# Nanobody variants against a Hymenobacter STAS/SEC14 domain-containing protein

The target was a STAS/SEC14 domain-containing protein from Hymenobacter.

Target sequence: MFFALNSVAAQIEPDFQLIRWEWAGPIVREDFRAAFEKLVTCSTAHGITRWLADISRMPPVGIDEQAWLSEMWMEQFAAAGIQAVAVIEPIALHNQLVVESILADGRRYIRVEIQFFSDIPAALDWLAGSDQQAQQLEARWEQNKAQDKWGGPHPSLPE

Starting nanobody, numbered sequentially along the chain: QVQLVESGGGLVQAGGSLRLSCAASGRTSDDLYMGWFRQAPGKERESVAAISLRRGFTHYADSVKGRFTISRDNSKNTVYLQMNSLKPEDTAVYYCAAVEGIGIFRAGWYDYWGQGTQVTVSS

Computed backbone of the complex, before any changes:
Amino acid sequence: MFFALNSVAAQIEPDFQLIRWEWAGPIVREDFRAAFEKLVTCSTAHGITRWLADISRMPPVGIDEQAWLSEMWMEQFAAAGIQAVAVIEPIALHNQLVVESILADGRRYIRVEIQFFSDIPAALDWLAGSDQQAQQLEARWEQNKAQDKWGGPHPSLPE
Amino acid sequence: QVQLVESGGGLVQAGGSLRLSCAASGRTSDDLYMGWFRQAPGKERESVAAISLRRGFTHYADSVKGRFTISRDNSKNTVYLQMNSLKPEDTAVYYCAAVEGIGIFRAGWYDYWGQGTQVTVSS
Repeated sequence: MFFALNSVAAQIEPDFQLIRWEWAGPIVREDFRAAFEKLVTCSTAHGITRWLADISRMPPVGIDEQAWLSEMWMEQFAAAGIQAVAVIEPIALHNQLVVESILADGRRYIRVEIQFFSDIPAALDWLAGSDQQAQQLEARWEQNKAQDKWGGPHPSLPE
Repeated sequence: QVQLVESGGGLVQAGGSLRLSCAASGRTSDDLYMGWFRQAPGKERESVAAISLRRGFTHYADSVKGRFTISRDNSKNTVYLQMNSLKPEDTAVYYCAAVEGIGIFRAGWYDYWGQGTQVTVSS
């Protein structure tokens, strides 16, 4: 199950209780907040417990959006029942510091394993538990992303 | 309020094996994230291996992957580090560490630390 919302592309793998998403594009305030809320609501609706969060190419997150993540979004995330997050490390050092800051702000009420990776196959292997399954998940992602199943200005799959 | 006691360090020849143990006591829960860190003289402390007591998921530093194995015994709140194919570069003080809540494979995220146990690998 694949969907795109503004700068986020995401794929749900129900057999693994996993969502993989990547941020690729600009940050616009309402779009940013809507995307992060959608990731939480999708996770709850599909019983997702595992995230692969590819923020490697995310533009620098501004102070207002960092504050919103810490003050509003982290509580929603904590309530969603996510147990493990593999983060693909942001290329921008600023965003590495943003991630550390929002985790520190939420440290007292979040119960989650978070690990950082520079490489998708290693992250998938950690989440899925086998190298063969990680390769299959990557192949499905590449196929769906390349096909552009919805070519409109607001492409979304029913999900 | 969590106390960590390491054991199993010592002197071993290159290519040999050692097994470290770390027992957690005090106020513990099954959502502890526990791991091993090491510090050689003149170097910064580095992550070695970690395990979630709740989920059993493991993580390893690249330098030890395939040679070291972390495991758990939740009935004893204990983790083990089996160290095989030891190299002189593995010589360090090994520290057990633990945290509740957020499990991250980085030293700055651990709240509880043991006293350390010396591992020396001779040529």

All structures and binding outcomes here are predictions from a modelled interface, not measurements.

## CDR3 near target Q115 and R111

The first variant changed F to W at position 105, in the binder's CDR3, and was predicted to impair binding. F105 had formed a backbone hydrogen bond to Q115 on a target strand, whereas the tryptophan variant could not be placed reliably. The larger ring may have been hard to accommodate, and the starting design remained the baseline.

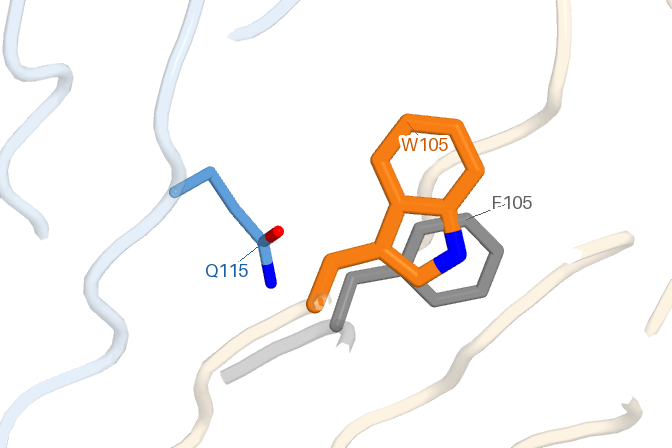
F to W at position 105 beside target Q115, with the old side chain in gray, the new one in orange and the target in blue. Only one of the repeated predictions is pictured each time, with dashes for its possible hydrogen bonds; the description keeps to bonds found in a majority of the models.

With E to D at binder position 100, also in CDR3, predicted affinity was higher. The glutamate had only grazed R111 in a target loop, but the aspartate formed a salt bridge with it, suggesting that the shorter side chain positioned the same charge better. Binder R55 also gained a hydrogen bond to the backbone of target Q83, while binder S52 lost its packing against target E113. The edit was carried forward.

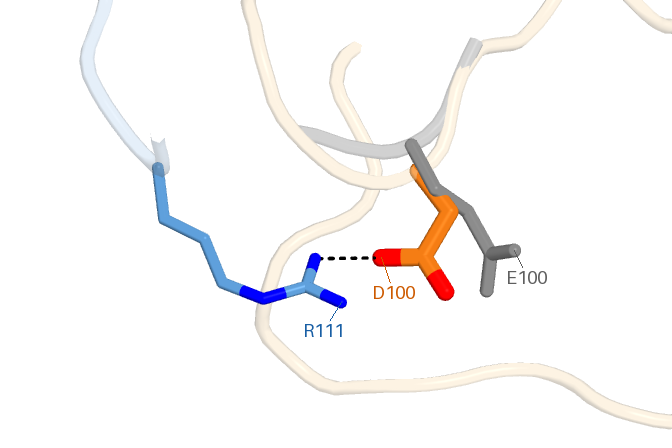
E to D at binder position 100, with target R111.

## CDR2 and CDR3 along the target's E113–Q115 strand

Changing S to R at position 52, in CDR2, was favored by the calculation. The serine had scarcely reached target E113, whereas the arginine lay against both E113 and R111. Its length and the opposite charge of E113 may have outweighed repulsion from R111. Binder F57 also gained packing against E113, although the R55 bond to target Q83 and the contact of binder I104 with target F116 were lost. This variant became the baseline.

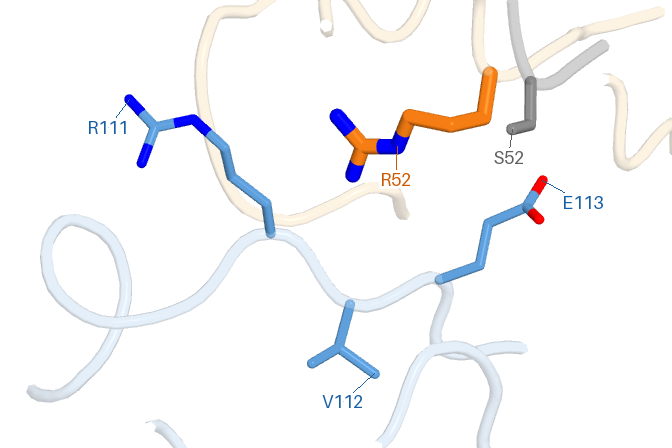
S to R at position 52, with target R111, V112 and E113.

The next variant combined Y to F at position 33 (CDR1), F to Y at position 57 (CDR2), and V to T at position 99 and R to Y at position 106 (CDR3). The modelled interface deteriorated sharply, leaving no dependable pose. In the baseline, Y33 had hydrogen-bonded to target Q115, F57 had rested on target A84 and E113, V99 had brushed target R107, and R106 had formed a salt bridge with target E100. Losing the Y33 hydroxyl or the R106 charge was a plausible cost, but no edit could be singled out.

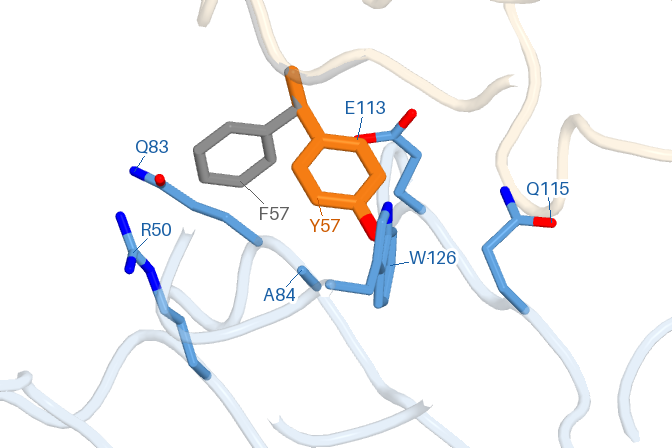
F to Y at position 57, laid onto the earlier design's pose, with target R50, Q83, A84, E113, Q115 and W126.

Changing F to L at position 105 left predicted affinity about the same. The backbone hydrogen bond to target Q115 gave way to marginal contact with target I114 and Q115. An aromatic ring therefore seemed dispensable at this CDR3 site, though the baseline kept its phenylalanine.

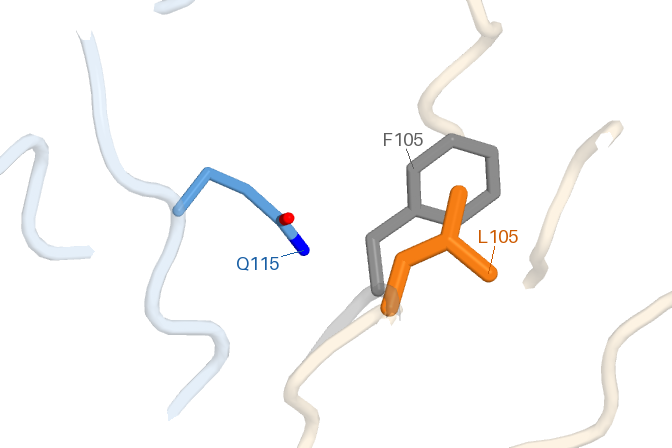
F to L at position 105, with target Q115.

Four edits were then made together: R to P at position 55 and T to V at position 58 in CDR2, with G to A at position 101 and Y to W at position 110 in CDR3. The calculation strongly disfavored the set, and the binding arrangement was uncertain. R55 had contacted target Q83 and the R111 backbone, and the T58 backbone had bonded to target W126. G101 and Y110 had made only glancing contacts around target R107. Adding a proline or replacing a glycine could have restricted loop shape, but the effects were not separable.

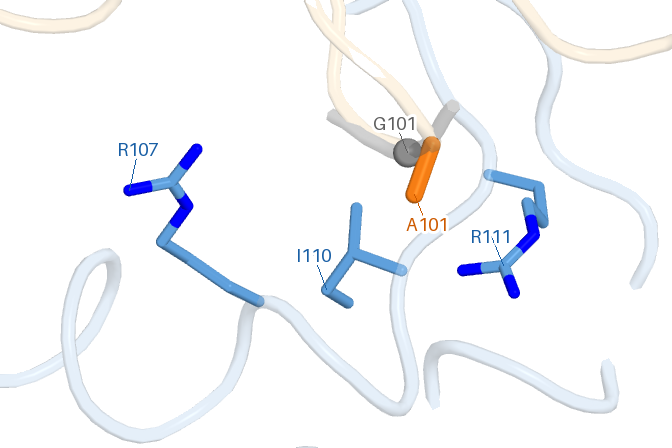
G to A at position 101, with target R107, I110 and R111.

An edit of F to M at position 105 was predicted to improve binding and entered the baseline. Methionine made the same backbone hydrogen bond to target Q115 as phenylalanine, so the contacts did not explain the gain. A flexible, unbranched side chain may have fitted more easily than the rings or the branched leucine.

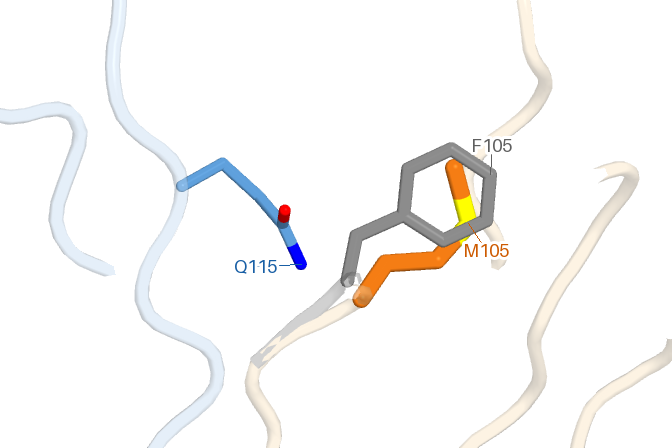
F to M at position 105, with target Q115.

## CDR2 near target Q83 and R111

Predicted affinity was much lower after R to N at position 55. The arginine had packed against target Q83 and hydrogen-bonded to the R111 backbone, while the shorter asparagine only skimmed target E113. Binder F57 gained contact with target W126, but CDR3 lost the D100 salt bridge and the backbone bonds from I102 and G103 to target I110 and V112. In this background, R55 appeared to help seat the neighboring loop as well as its own.

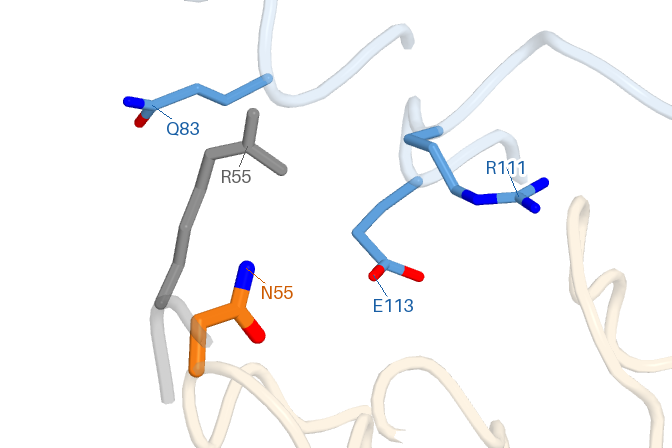
R to N at position 55, with target Q83, R111 and E113.

Reverting R to S at position 52 was predicted to impair binding severely. The arginine had lain against target R111 and E113 despite sharing the charge of R111, and without it no reliable complex emerged. This baseline seemed to depend on that packing, and R52 was retained.

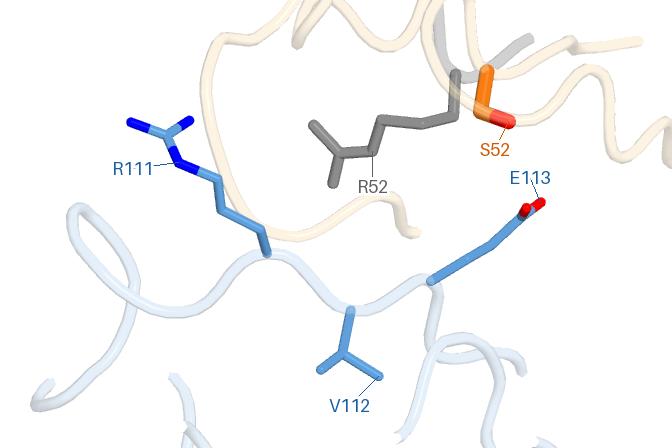
R to S at position 52, with target R111, V112 and E113.

Another variant joined S to F at position 29 (CDR1), R to S at position 52, R to N at position 55 and V to A at position 99. The modelled interface improved, and all four edits were carried forward. Position 29 had no persistent target contact before or after, and A99 gave up a faint one with target R107. S52 just reached target E113, and N55 rested against target Q83.

Meanwhile, the unedited binder R54 now packed against target R111 and hydrogen-bonded to its backbone. It may have taken over from the two removed arginines, which would explain how edits disfavored singly were tolerated in this combination. No individual edit could be credited.

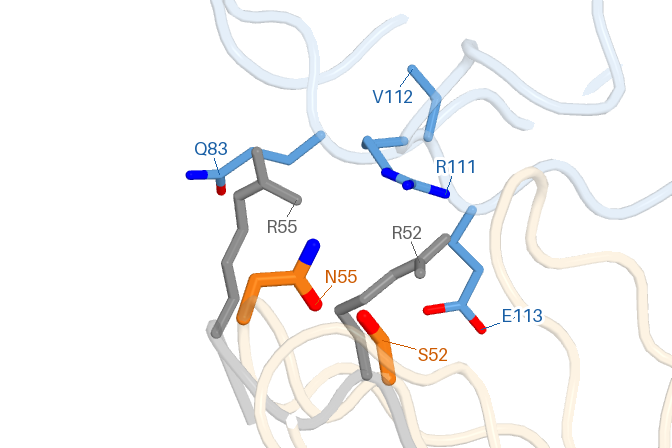
R to N at position 55 and R to S at position 52, with target Q83, R111, V112 and E113.

The calculation was essentially indifferent to N to F at position 55. Both side chains packed against target Q83. Binder F57 shifted from target W126 to Q83, while binder D31 lost its salt bridge with target R111 and R54 lost its bond to the R111 backbone. New packing may have offset the polar losses, and the baseline kept N55.

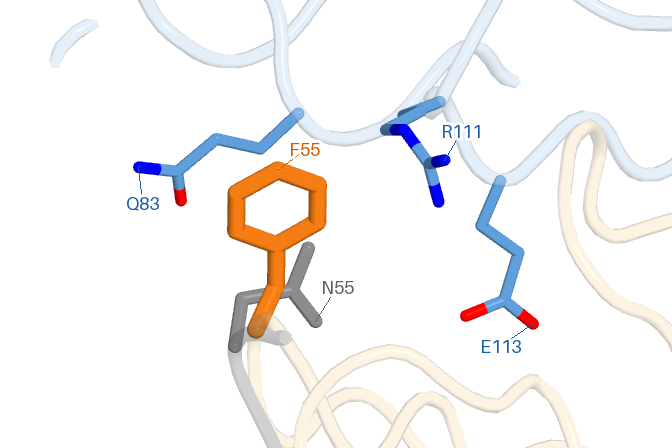
N to F at position 55, with target Q83, R111 and E113.

## The target's E100–R107 helix and adjoining loop

Changing G to W at position 108, in CDR3, was strongly disfavored by the calculation. The glycine backbone had hydrogen-bonded to target R107, whereas tryptophan bonded to and packed against target E100. Binder I102 gained contact with target R111, but the D100 salt bridge disappeared, as did the packing of N55 and F57 against target Q83 and R50. The bulky ring probably won its local contacts by displacing the binder elsewhere.

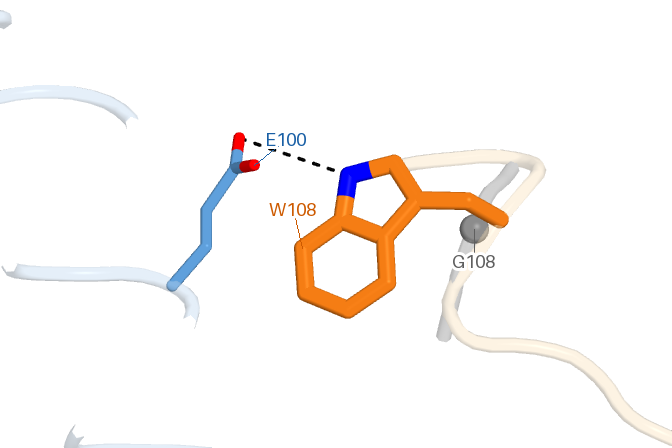
G to W at position 108 beside target E100, with the old binder laid onto the new pose.

After R to S at position 54, in CDR2, predicted affinity was far lower. Serine kept no stable target contact, giving up both the packing and the hydrogen bond at target R111. Backbone bonds from binder I102 to target R107 and I110, and from binder G103 to target Q115, also vanished. This supported the inference that R54 had become an anchor.

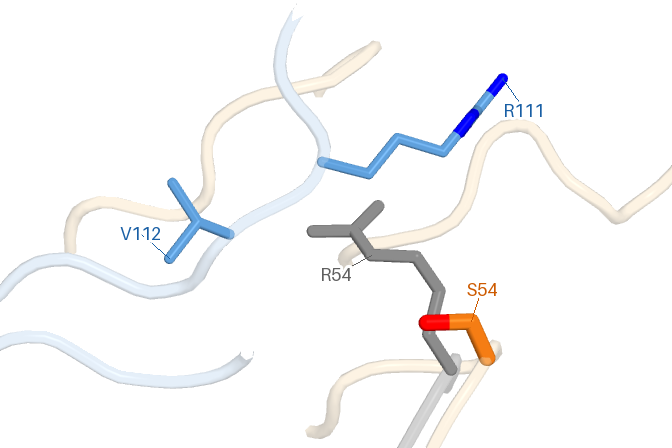
R to S at position 54, with target R111 and V112.

With G to P at position 101, the modelled interface deteriorated greatly. The glycine had sat lightly against target R107, I110 and R111, and the proline variant had no well-defined pose. Proline restricts the backbone and lacks an amide hydrogen, so it may have distorted the adjoining stretch of CDR3 that paired with the target.

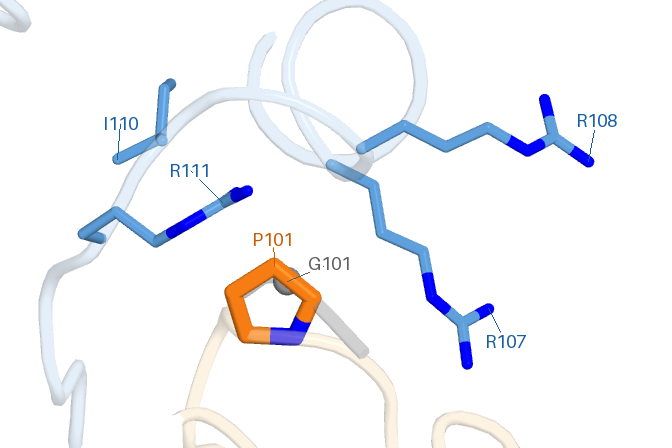
G to P at position 101, with target R107, R108, I110 and R111.

Changing D to T at binder position 111, in CDR3, was predicted to impair binding substantially. The aspartate had formed a salt bridge with R107 on the target helix, which the neutral threonine hardly contacted. The D100 salt bridge and the G103 bond to target Q115 were lost too, suggesting that this charge pair helped hold the whole loop in register.

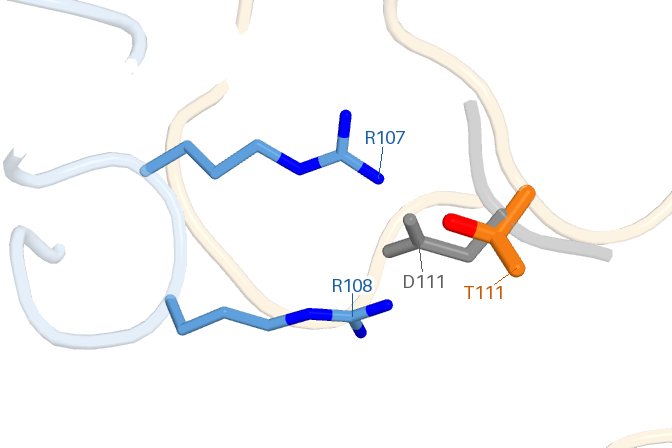
D to T at binder position 111, with target R107 and R108.

## Binder side chains around target R111 and E113

The calculation heavily disfavored S to H at position 52. Serine had made only slight contact with target E113, and the histidine variant could not be positioned with confidence. Size alone was an unlikely explanation, since arginine had been favored here earlier. The rigid ring may have fitted poorly in a CDR2 now arranged around R54.

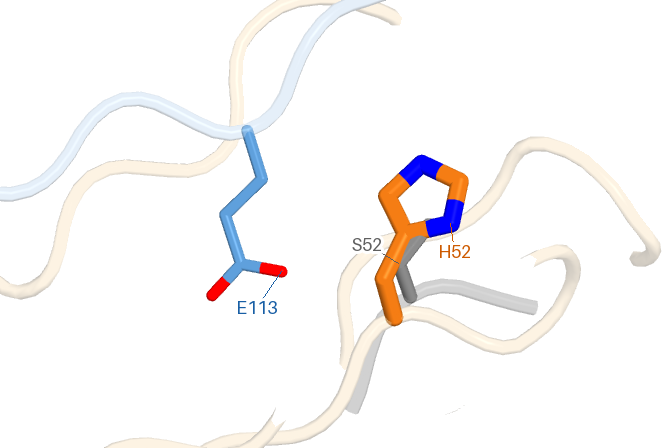
S to H at position 52, with target E113.

An edit of G to L at position 101 gave much lower predicted affinity. Leucine replaced the light contacts of glycine with packing against target R108, Y109 and R111, and binder R54 and N55 gained polar contacts with target E113. However, the D100 salt bridge, the I102 backbone bond to target R107 and the N55 contact with target Q83 were lost. Together with the proline result, this suggested a need for the small size or backbone freedom of glycine.

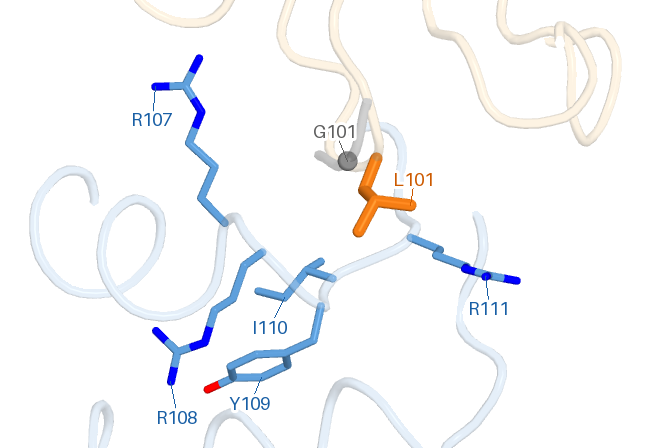
G to L at position 101, with target R107, R108, Y109, I110 and R111.

Exchanging R to K at position 54 was predicted to impair binding greatly. Arginine had lain against target R111 and bonded to its backbone, but lysine yielded no trustworthy pose. Positive charge was apparently insufficient, and the flat guanidinium group, with its several hydrogen-bond donors, may have been what suited this site.

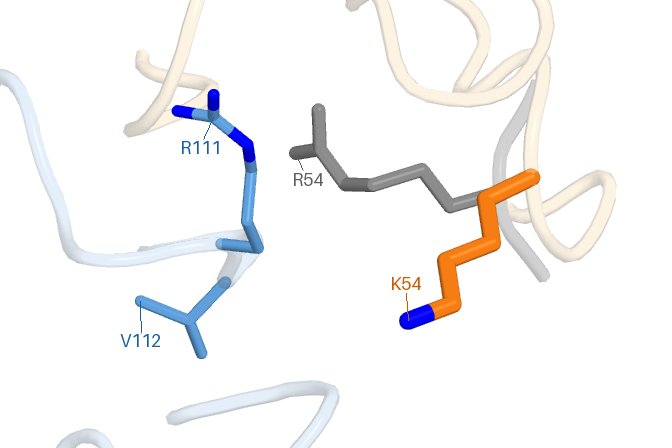
R to K at position 54, with target R111 and V112.

## The whole interface

The best design was the baseline established by the combined edits at positions 29, 52, 55 and 99, and its predicted affinity was far higher than that of the start. It differed from the start by F29, N55, A99, D100 and M105, position 52 having returned to serine.

Final sequence: QVQLVESGGGLVQAGGSLRLSCAASGRTFDDLYMGWFRQAPGKERESVAAISLRNGFTHYADSVKGRFTISRDNSKNTVYLQMNSLKPEDTAVYYCAAADGIGIMRAGWYDYWGQGTQVTVSS

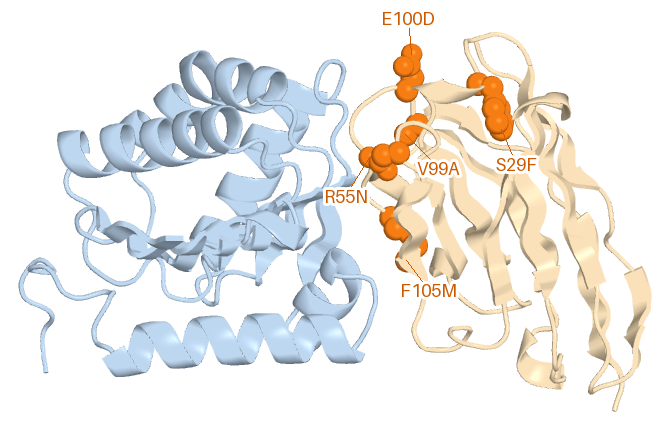
The final complex, with the target in pale blue, the binder in pale orange and the side chains that differ from the start as orange spheres.

The predictions favored a CDR3 that paired its backbone with the target, through I102 at target R107 and I110 and through G103 at target V112 and I114. Hydrophobic binder I102 and W109 covered the target helix around L103. Complementary charges surrounded this core: binder D31 and D100 met target R111, binder D111 met target R107, and binder R106 met target E89 and E100. Binder Y33, F57 and H59 laid rings against target E113, W126 and F117, respectively. Of these positions, only 100 and 111 were tested singly, and aspartate was preferred at both.

The calculations also favored glycine at binder positions 101 and 108, flexible methionine at 105 and, in the final CDR2, arginine at 54 with serine at 52. Preferences at 52 and 55 depended on the surrounding sequence, so these positions were best judged together. The predictions argued against tryptophan at 105, histidine at 52, lysine or serine at 54, removing the charge at 111, and replacing the glycines with rigid or bulky residues, even when these added local contacts.